Student: Which surface of the target, pyrrolidone-carboxylate peptidase from a Pseudomonadales bacterium, does this nanobody cover?

Target: MAHILLSGFTPFDGRACNASWIAARLLTLEHHQAHILHCLRIPVCWNAAWQAIPAALERWQPQLVIAMGEGERGVFRLETLARNTRKARLDNAQRLPPQEYISASGPQEYLSSAPCATVQKTLTREGIPIELSRNAGAYLCEEALYTLEHGKTIYPFVNQVFFVHLPPYGSELHYRGEARICDEKLLSDFGSRLLDAVLADLKS

Starting nanobody: EVQLVESGGGLVQAGGSLGLSCSASGLTFRLNFFGWYRQAPGKQREFVARIGLLGYAIYADTVKGRFTISRDNAKNTVYLQMNSLKPEDTAVYYCSSHDLLGPIYWGQGTLVTVSS

Structure prediction before any mutation:
């Protein structure tokens, strides 16, 4: 029995919702006989990930983490690199990051050890517009991904970390051969396929 | 100002037990990681134990099974219970802390001497 942690973000920029939290919640509601799913909602605030993630990891001791955030229209992105850097950009509390680096003592970057290319290829075959990315954006998503990768060095039970950028909720995209809107139904379908692809690779 | 004050050090015979305490101030205790390190004369400081926000603990192989780290958030205090002590455990023991952003903070240390 594996424990799986899913995460998403609160709304930002005046939006009513965030596709990443919707996706995480919907996926958590799925029955999976061999696995227990937990979800964590991260505020769009500097240092929120660093405060929330260690506690969630200790509480649930997950072997697999799938973190999500809103990204560009029309595409999903599977992030392969987390840099120890933050842009001078205001968060939801109207604050700049207190320091440019995320961790004073950590490395300048973490390269993902998860099988991102295999997962991306599997989902592409299913008609999902998903790409690999080496730029998580130096905002709250980069902070969260860096924190999770750093967490693997602290918590030996964490085997794999994935980070996926999703199209914004309500945006248009071509998905599995059709013009679609990024809504709850699409996000539920994506979440199920993502989890299946990740779990199939884990077994091999 | 962050302050870490160790106490409980002293002389103990091999095979004995000793409990160390570290009182922390000037920080948000529940959001900090805490650790114990030790330094024997002429040697480099070495890791002993670390405890996370909810009590997840990691130990150096040399002390695993003999030492127990714990924390009491209500008292802002970290503990190291040392059992089955050996002369090789003789060292100055340092409490450490770090938060999300910051460097590691160190206490002044407390001396533990284990006689044969």
């Amino acid at each position: 029995m594996a424990h799986i942690l899913l995460s998403g973000f609160t709304p930002f920029d005046g939006r009513a919702c965030n596709a990443s939290w919707i996706a995480a919640r919907l996926l958590t509601l799925e029955h999976h006989q061999a696995h227990i799913l937990h979800c964590l909602r991260i505020p769009v605030c500097w240092n929120a990930a660093w405060q929330a993630i260690p506690a969630a990891l200790e509480r649930w001791q997950p072997q697999l983490v799938i973190a999500m955030g809103e990204g560009e229209r029309g595409v999903f992105r599977l992030e392969t690199l987390a840099r120890n850097t933050r842009k001078a950009r205001l968060d939801n509390a109207q604050r700049l990051p207190p320091q440019e680096y995320i961790s004073a003592s950590g490395p300048q970057e973490y390269l993902s050890s998860a099988p991102c290319a295999t997962v991306q290829k599997t989902l592409t075959r299913e008609g999902i517009p998903i790409e690999l990315s080496r730029n998580a954006g130096a905002y709250l998503c980069e902070e969260a991904l860096y924190t999770l990768e750093h967490g693997k060095t602290i918590y030996p039970f964490v085997n794999q970390v994935f980070f996926v950028h999703l199209p914004p909720y309500g945006s248009e995209l071509h998905y599995r051969g059709e013009a679609r809107i990024c809504d709850e139904k699409l996000l539920s379908d994506f979440g199920s396929r993502l989890l299946d692809a990740v779990l199939a690779d884990l077994k091999s | 100002e962050v302050q870490l004050v160790e106490s409980g050090g002293g002389l103990v015979q091999a095979g004995g037990s000793l409990g160390l305490s570290c009182s922390a101030s000037g920080l948000t205790f529940r959001l900090n990681f805490f650790g114990w390190y030790r330094q024997a004369p002429g040697k480099q400081r070495e890791f002993v134990a670390r405890i996370g926000l909810l009590g997840y603990a990691i130990y150096a192989d040399t002390v695993k099974g003999r030492f127990t780290i714990s924390r009491d958030n209500a008292k802002n205090t970290v503990y190291l219970q040392m059992n089955s002590l050996k002369p090789e455990d003789t060292a100055v023991y340092y409490c450490s802390s770090h938060d999300l952003l910051g460097p590691i903070y160190w206490g002044q240390g407390t001396l533990v001497t284990v006689s044969s």

Tutor: Mainly a helix running through target Trp50, Pro54 and Glu58, plus the loop around Tyr155. Numbering is sequential along each chain, without an antibody scheme. All structures and binding outcomes here are computed estimates, and none has been measured.

Student: The first trial is L53F+L100Y+L101N. Binder Leu53, in CDR2, meets target Pro54 and Glu58; in CDR3, Leu100 touches target Trp50, and Leu101 target Asn47. Gain, loss or no change?

Tutor: A predicted loss. No reliable pose emerges, so contacts cannot explain it. We keep the starting design.

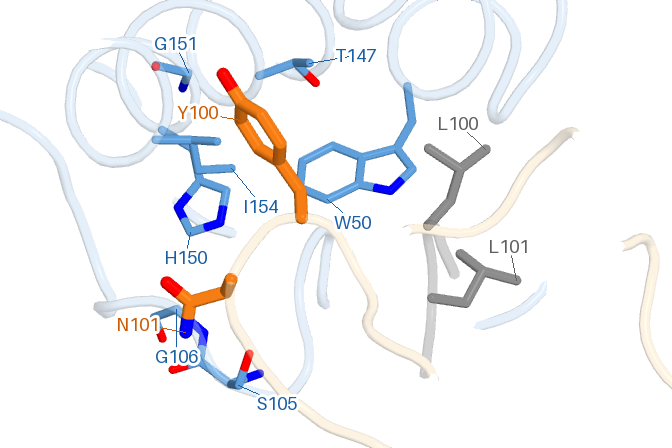
L100Y+L101N near target Trp50 and His150, with old side chains gray, new ones orange and target residues blue. The close-ups each come from a single predicted structure, whose polar contacts are dashed; the text counts only contacts that most of the models share.

Student: Binder Leu54 in CDR2 touches target Ala55, Glu58 and Arg59. Does L54Y+L100Y+L101Y strengthen, weaken or preserve binding?

Tutor: Strengthens, by this estimate, making it the best design so far. Binder Tyr54 trades target Arg59 for Pro54. Binder Tyr100 lies among target Trp50, Pro54, His150 and Ile154, hydrogen-bonding to the backbone of Thr147 and Gly151. Binder Tyr101 reaches target Trp50, Ile102 and Ser103 and bonds to Thr147. The rings probably add buried surface and polar anchors, though this trial cannot divide the credit.

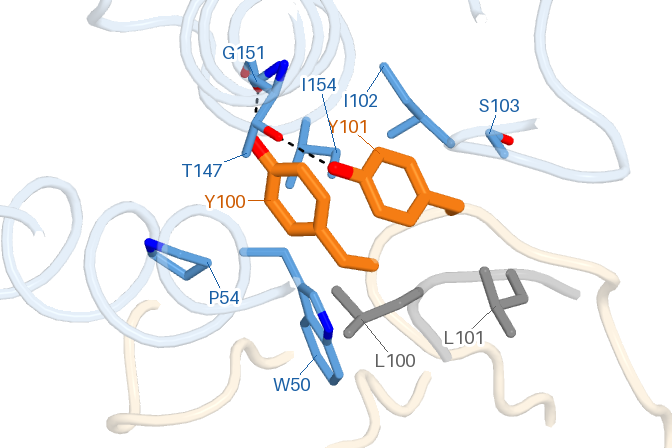
L100Y+L101Y beside target Trp50, Thr147 and Ile154.

Student: Does G52P+L53Y+Y100F make the binder stick better? It changes those Leu53 and Tyr100 sites, plus CDR2's Gly52, which grazes target Glu58.

Tutor: No, predicted binding is far worse, with no trustworthy pose. Proline restricts the backbone and phenylalanine lacks the hydroxyl, but neither can be singled out.

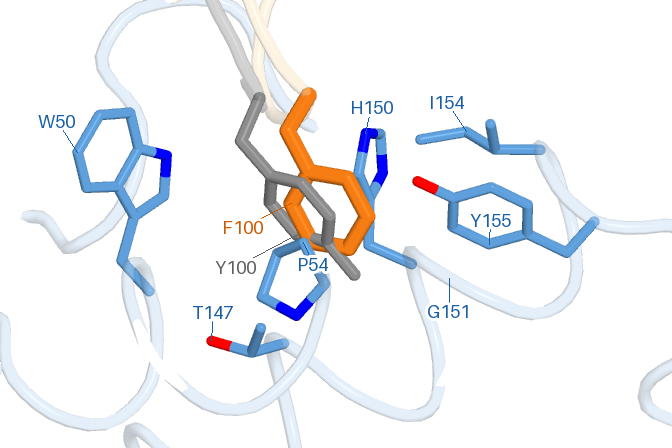
Y100F near target Thr147 and Gly151.

Student: L53Y+Y100V+Y101W replaces the leucine by target Pro54 and both tyrosines by Trp50. Will it bind worse?

Tutor: Yes, worse in the prediction. Binder Tyr53 adds target Ala55, but Val100 and Trp101 lack the tyrosines' hydrogen bonds to target Thr147 and Gly151, which may outweigh that.

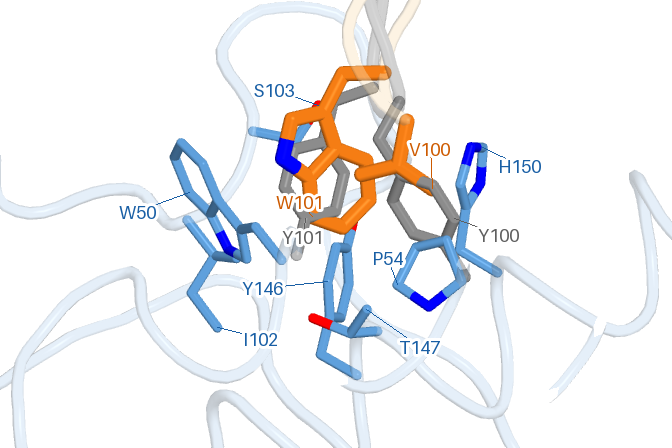
Y100V+Y101W with target Trp50, Thr147 and His150.

Student: Y54L reverts the tyrosine against target Pro54, Ala55 and Glu58. Is binding diminished?

Tutor: No, it is predicted to be enhanced, and we carry it forward. Leucine regains target Arg59 and keeps the backbone bond to Glu58, perhaps fitting the helix better. The earlier gain therefore seems to come from the CDR3 pair.

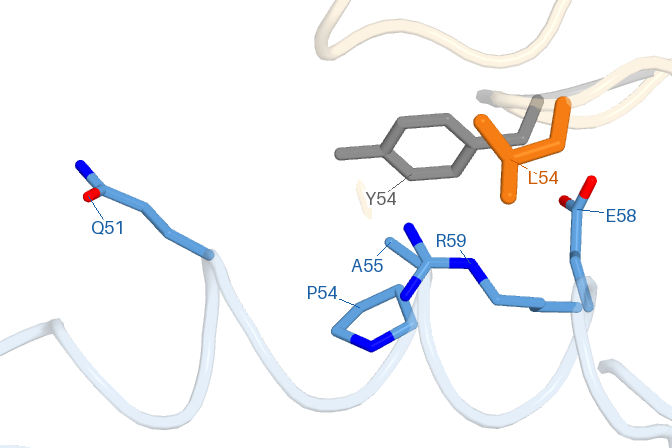
Y54L against target Ala55, Glu58 and Arg59.

Student: Binder Tyr56 in CDR2 touches target Glu58, Gln61, Tyr155, Pro156 and Phe157. Gain, loss or no change from Y56L?

Tutor: A computed loss. Leucine keeps target Glu58 and Gln61 but misses the rings of Tyr155, Pro156 and Phe157, which likely favor an aromatic partner.

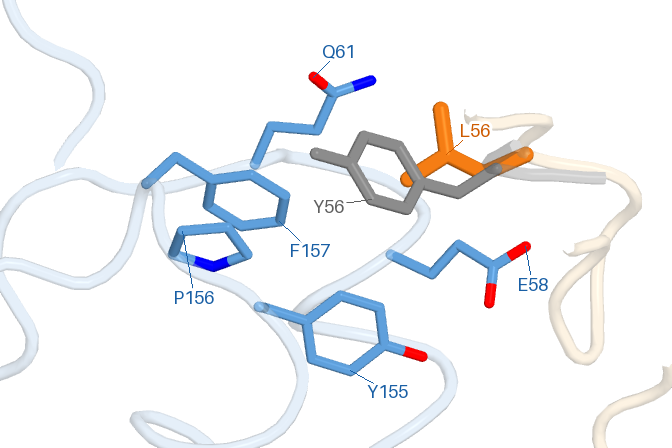
Y56L near target Glu58, Tyr155 and Phe157.

Student: And your estimate for Y56V, replacing that same tyrosine?

Tutor: It weakens binding greatly, by this estimate. Valine reaches only target Glu58, and binder Arg50 loses its hydrogen bond to target Ile154's backbone. Shorter side chains apparently bridge this gap less well.

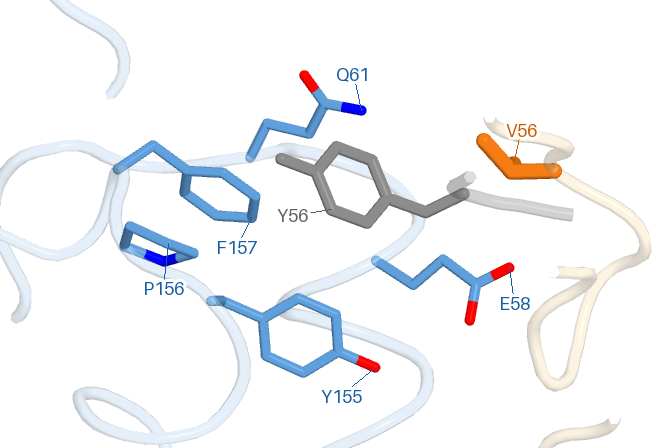
Y56V near target Glu58, Gln61 and Tyr155.

Student: Does Y100L, removing the tyrosine bonded to target Thr147 and Gly151, improve binding?

Tutor: No, the model makes it far worse. Leucine still touches target Trp50, Pro54, His150 and Ile154, but the hydrogen bonds vanish. Hydrophobic contact alone seems insufficient here.

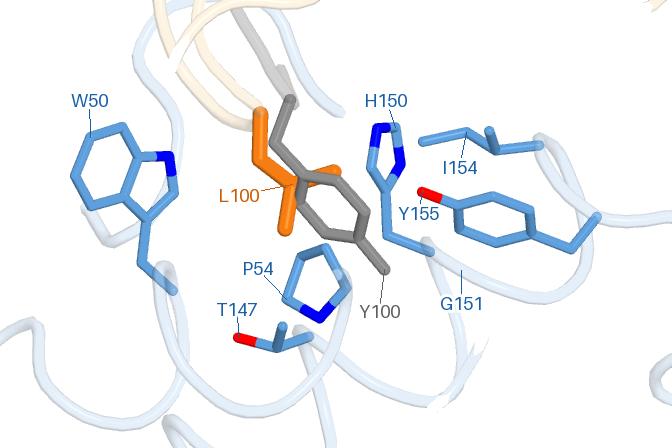
Y100L among target Trp50, Thr147 and Gly151.

Student: Binder Phe33 in CDR1 touches target Ile154 and Tyr155, and CDR2's Arg50 bonds to that isoleucine's backbone. Will F33G+R50E+Y100L bind worse?

Tutor: Yes, far worse as modelled, with no dependable pose. Y100L already costs heavily alone, so this says little about the other mutations.

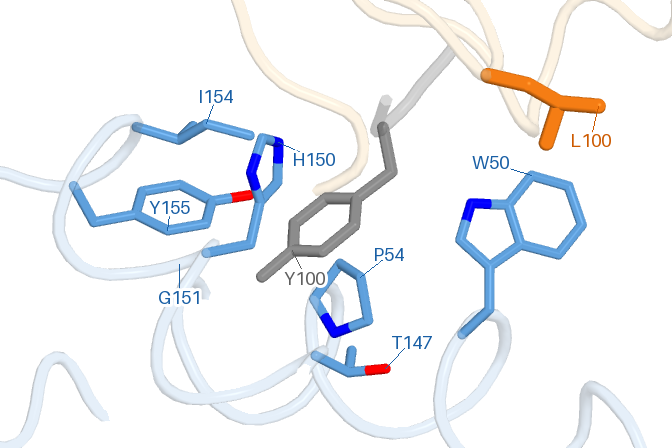
Y100L near target His150 and Ile154.

Student: Is binding diminished by F33I, changing only that ring beside target Ile154 and Tyr155?

Tutor: No, the prediction improves, and this becomes the best design so far. Isoleucine keeps only target Ile154, while binder Asp99 and Tyr101 gain backbone hydrogen bonds with target Trp50 and Ser103, respectively. The smaller side chain may let CDR3 settle differently.

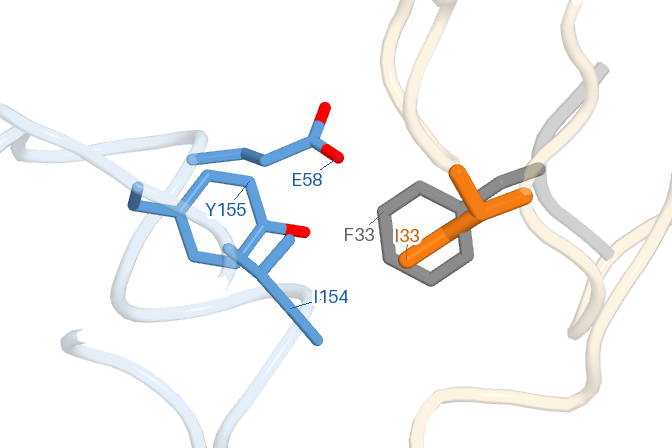
F33I near target Ile154 and Tyr155.

Student: Binder Pro103 in CDR3 just brushes target Ser105. Gain, loss or no change from P103Y?

Tutor: A large predicted loss. Tyrosine adds little contact, and binder Leu31 and Asp99 lose their links to target Trp50. Proline may be holding the loop in shape.

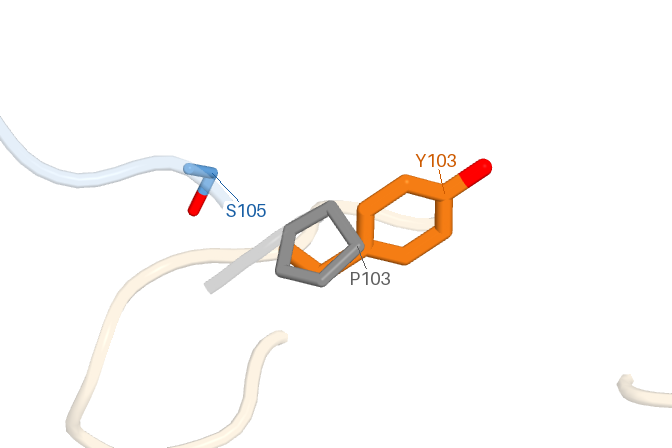
P103Y beside target Ser105.

Student: Binder Tyr101 touches target Trp50, Ile102, Ser103 and His150 and bonds to Thr147. How would you estimate Y101K?

Tutor: Much weaker, by this estimate. Lysine bonds to target Ile102's backbone but loses Thr147 and His150. It also brings positive charge near target Arg86, which probably repels it.

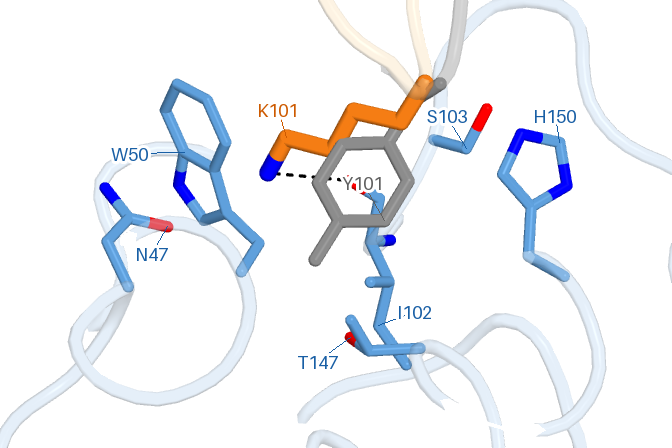
Y101K with target Trp50, Ile102 and Thr147.

Student: Binder Asp99 in CDR3 has that backbone bond with target Trp50. Does D99W make it stick better?

Tutor: No, computed binding is far worse. The new ring touches target Trp50, but the bond goes, as does binder Tyr100's contact with it. The bulk may crowd its neighbor.

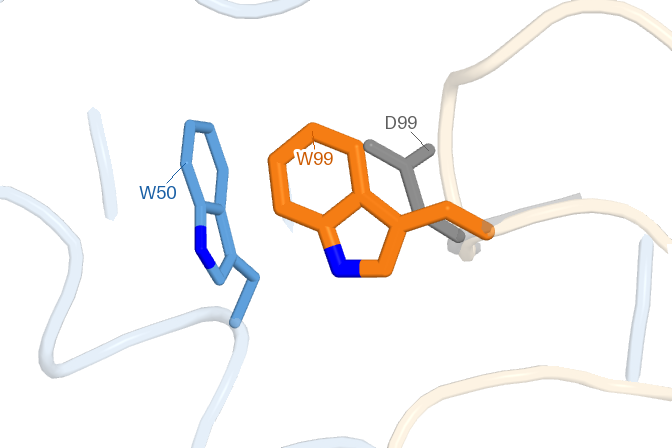
D99W beside target Trp50.

Student: Will L53T+Y56A+Y100F bind worse? Those binder sites face target Pro54, Phe157 and Thr147, respectively.

Tutor: Yes, far worse in the prediction, and no credible pose results. Shortening binder Tyr56 already hurts on its own, so the other mutations' shares remain unknown.

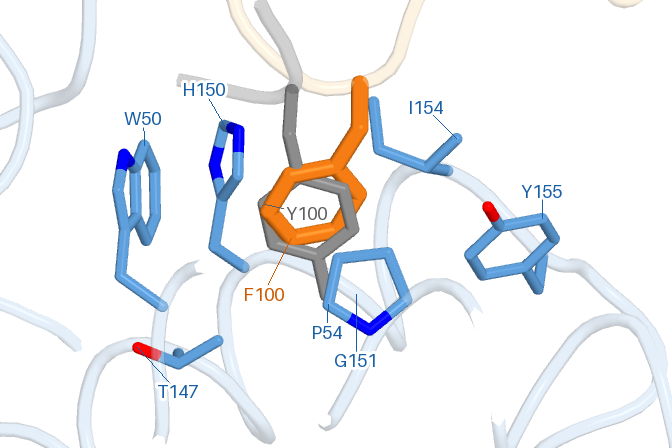
Y100F near target Trp50, Thr147 and Gly151.

Student: Is binding diminished by P103N, again replacing the proline at target Ser105?

Tutor: Yes, greatly diminished as modelled. Asparagine hydrogen-bonds to target Ser105, yet binder Asp99 loses its bond with target Trp50. Both replacements suggest that proline's rigidity matters more than local contact.

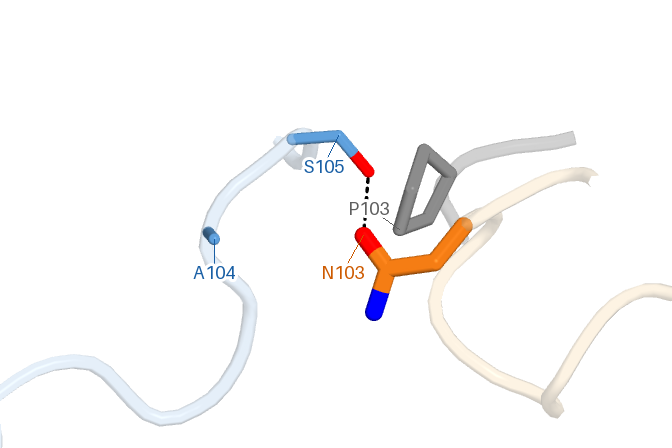
P103N beside target Ala104 and Ser105.

Student: Binder Gly102 in CDR3 also skims target Ser105. Gain, loss or no change from G102S?

Tutor: A large computed loss. Serine gains no real contact, and binder Asp99 again loses its bond. The loop may need a backbone shape that glycine adopts most easily.

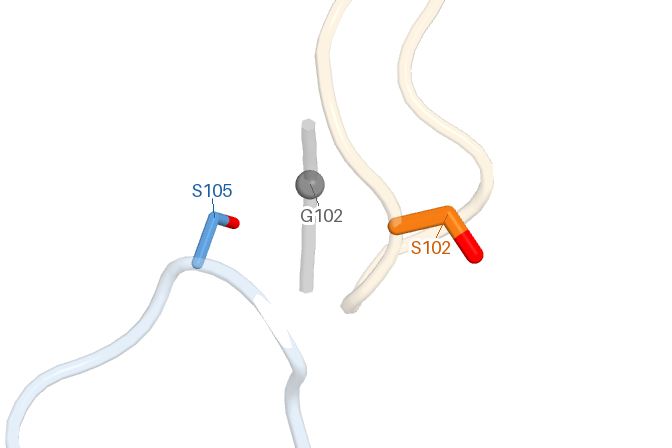
G102S beside target Ser105.

Student: Does G102L, at that same glycine, strengthen, weaken or preserve binding?

Tutor: Weakens it greatly, by this estimate. Leucine hardly meets target Ser105, and binder Leu31 leaves target Trp50. These contacts explain little, though both results fit a need for glycine.

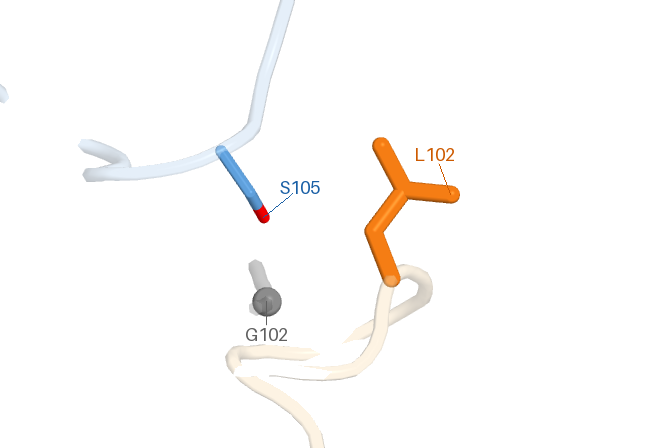
G102L beside target Ser105.

Student: Binder Leu31 in CDR1 rests against target Trp50. Does L31H make it stick better?

Tutor: Yes, predicted binding improves, and we keep it. Histidine still meets target Trp50, and binder His98 gains contact with target Ile154. Ring against ring may suit the site, though the contacts leave the reason open.

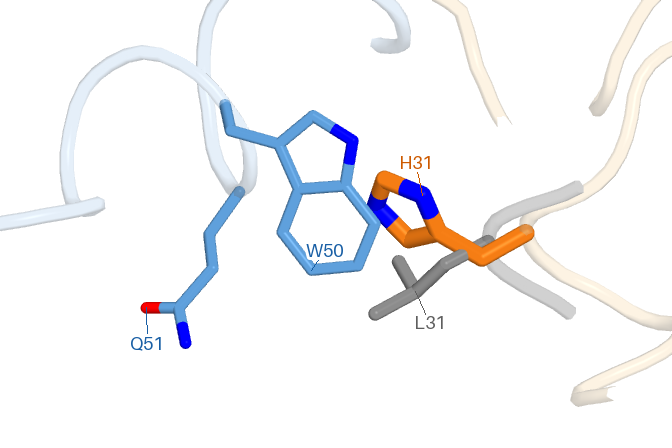
L31H beside target Trp50 and Gln51.

Student: Which design is best overall, then?

Tutor: The one carrying L31H+F33I+L100Y+L101Y. It is predicted to bind far better than the start, with a confidently modelled interface.

Final design: EVQLVESGGGLVQAGGSLGLSCSASGLTFRHNIFGWYRQAPGKQREFVARIGLLGYAIYADTVKGRFTISRDNAKNTVYLQMNSLKPEDTAVYYCSSHDYYGPIYWGQGTLVTVSS

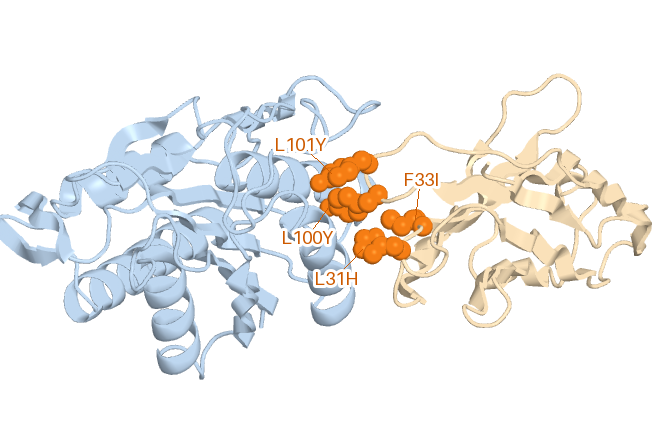
The final complex, target pale blue and binder pale orange, with side chains that differ from the start as orange spheres.

Student: What does this target want from a binder?

Tutor: The predictions favor tyrosines at binder positions 100 and 101, combining ring contact around target Trp50 with hydrogen bonds near Thr147. In CDR2, binder residues 53 to 56 hold target Glu58 through backbone bonds, with leucine preferred to tyrosine at 54, and Tyr56 reaching target Tyr155 and Phe157. In CDR1, they favor histidine at 31 and compact isoleucine at 33.

They argue against shortening binder Tyr56 or Tyr100, placing positive charge at 101, putting a bulky ring at 99, or replacing Gly102 or Pro103, which scarcely touch the target but probably shape the loop that does.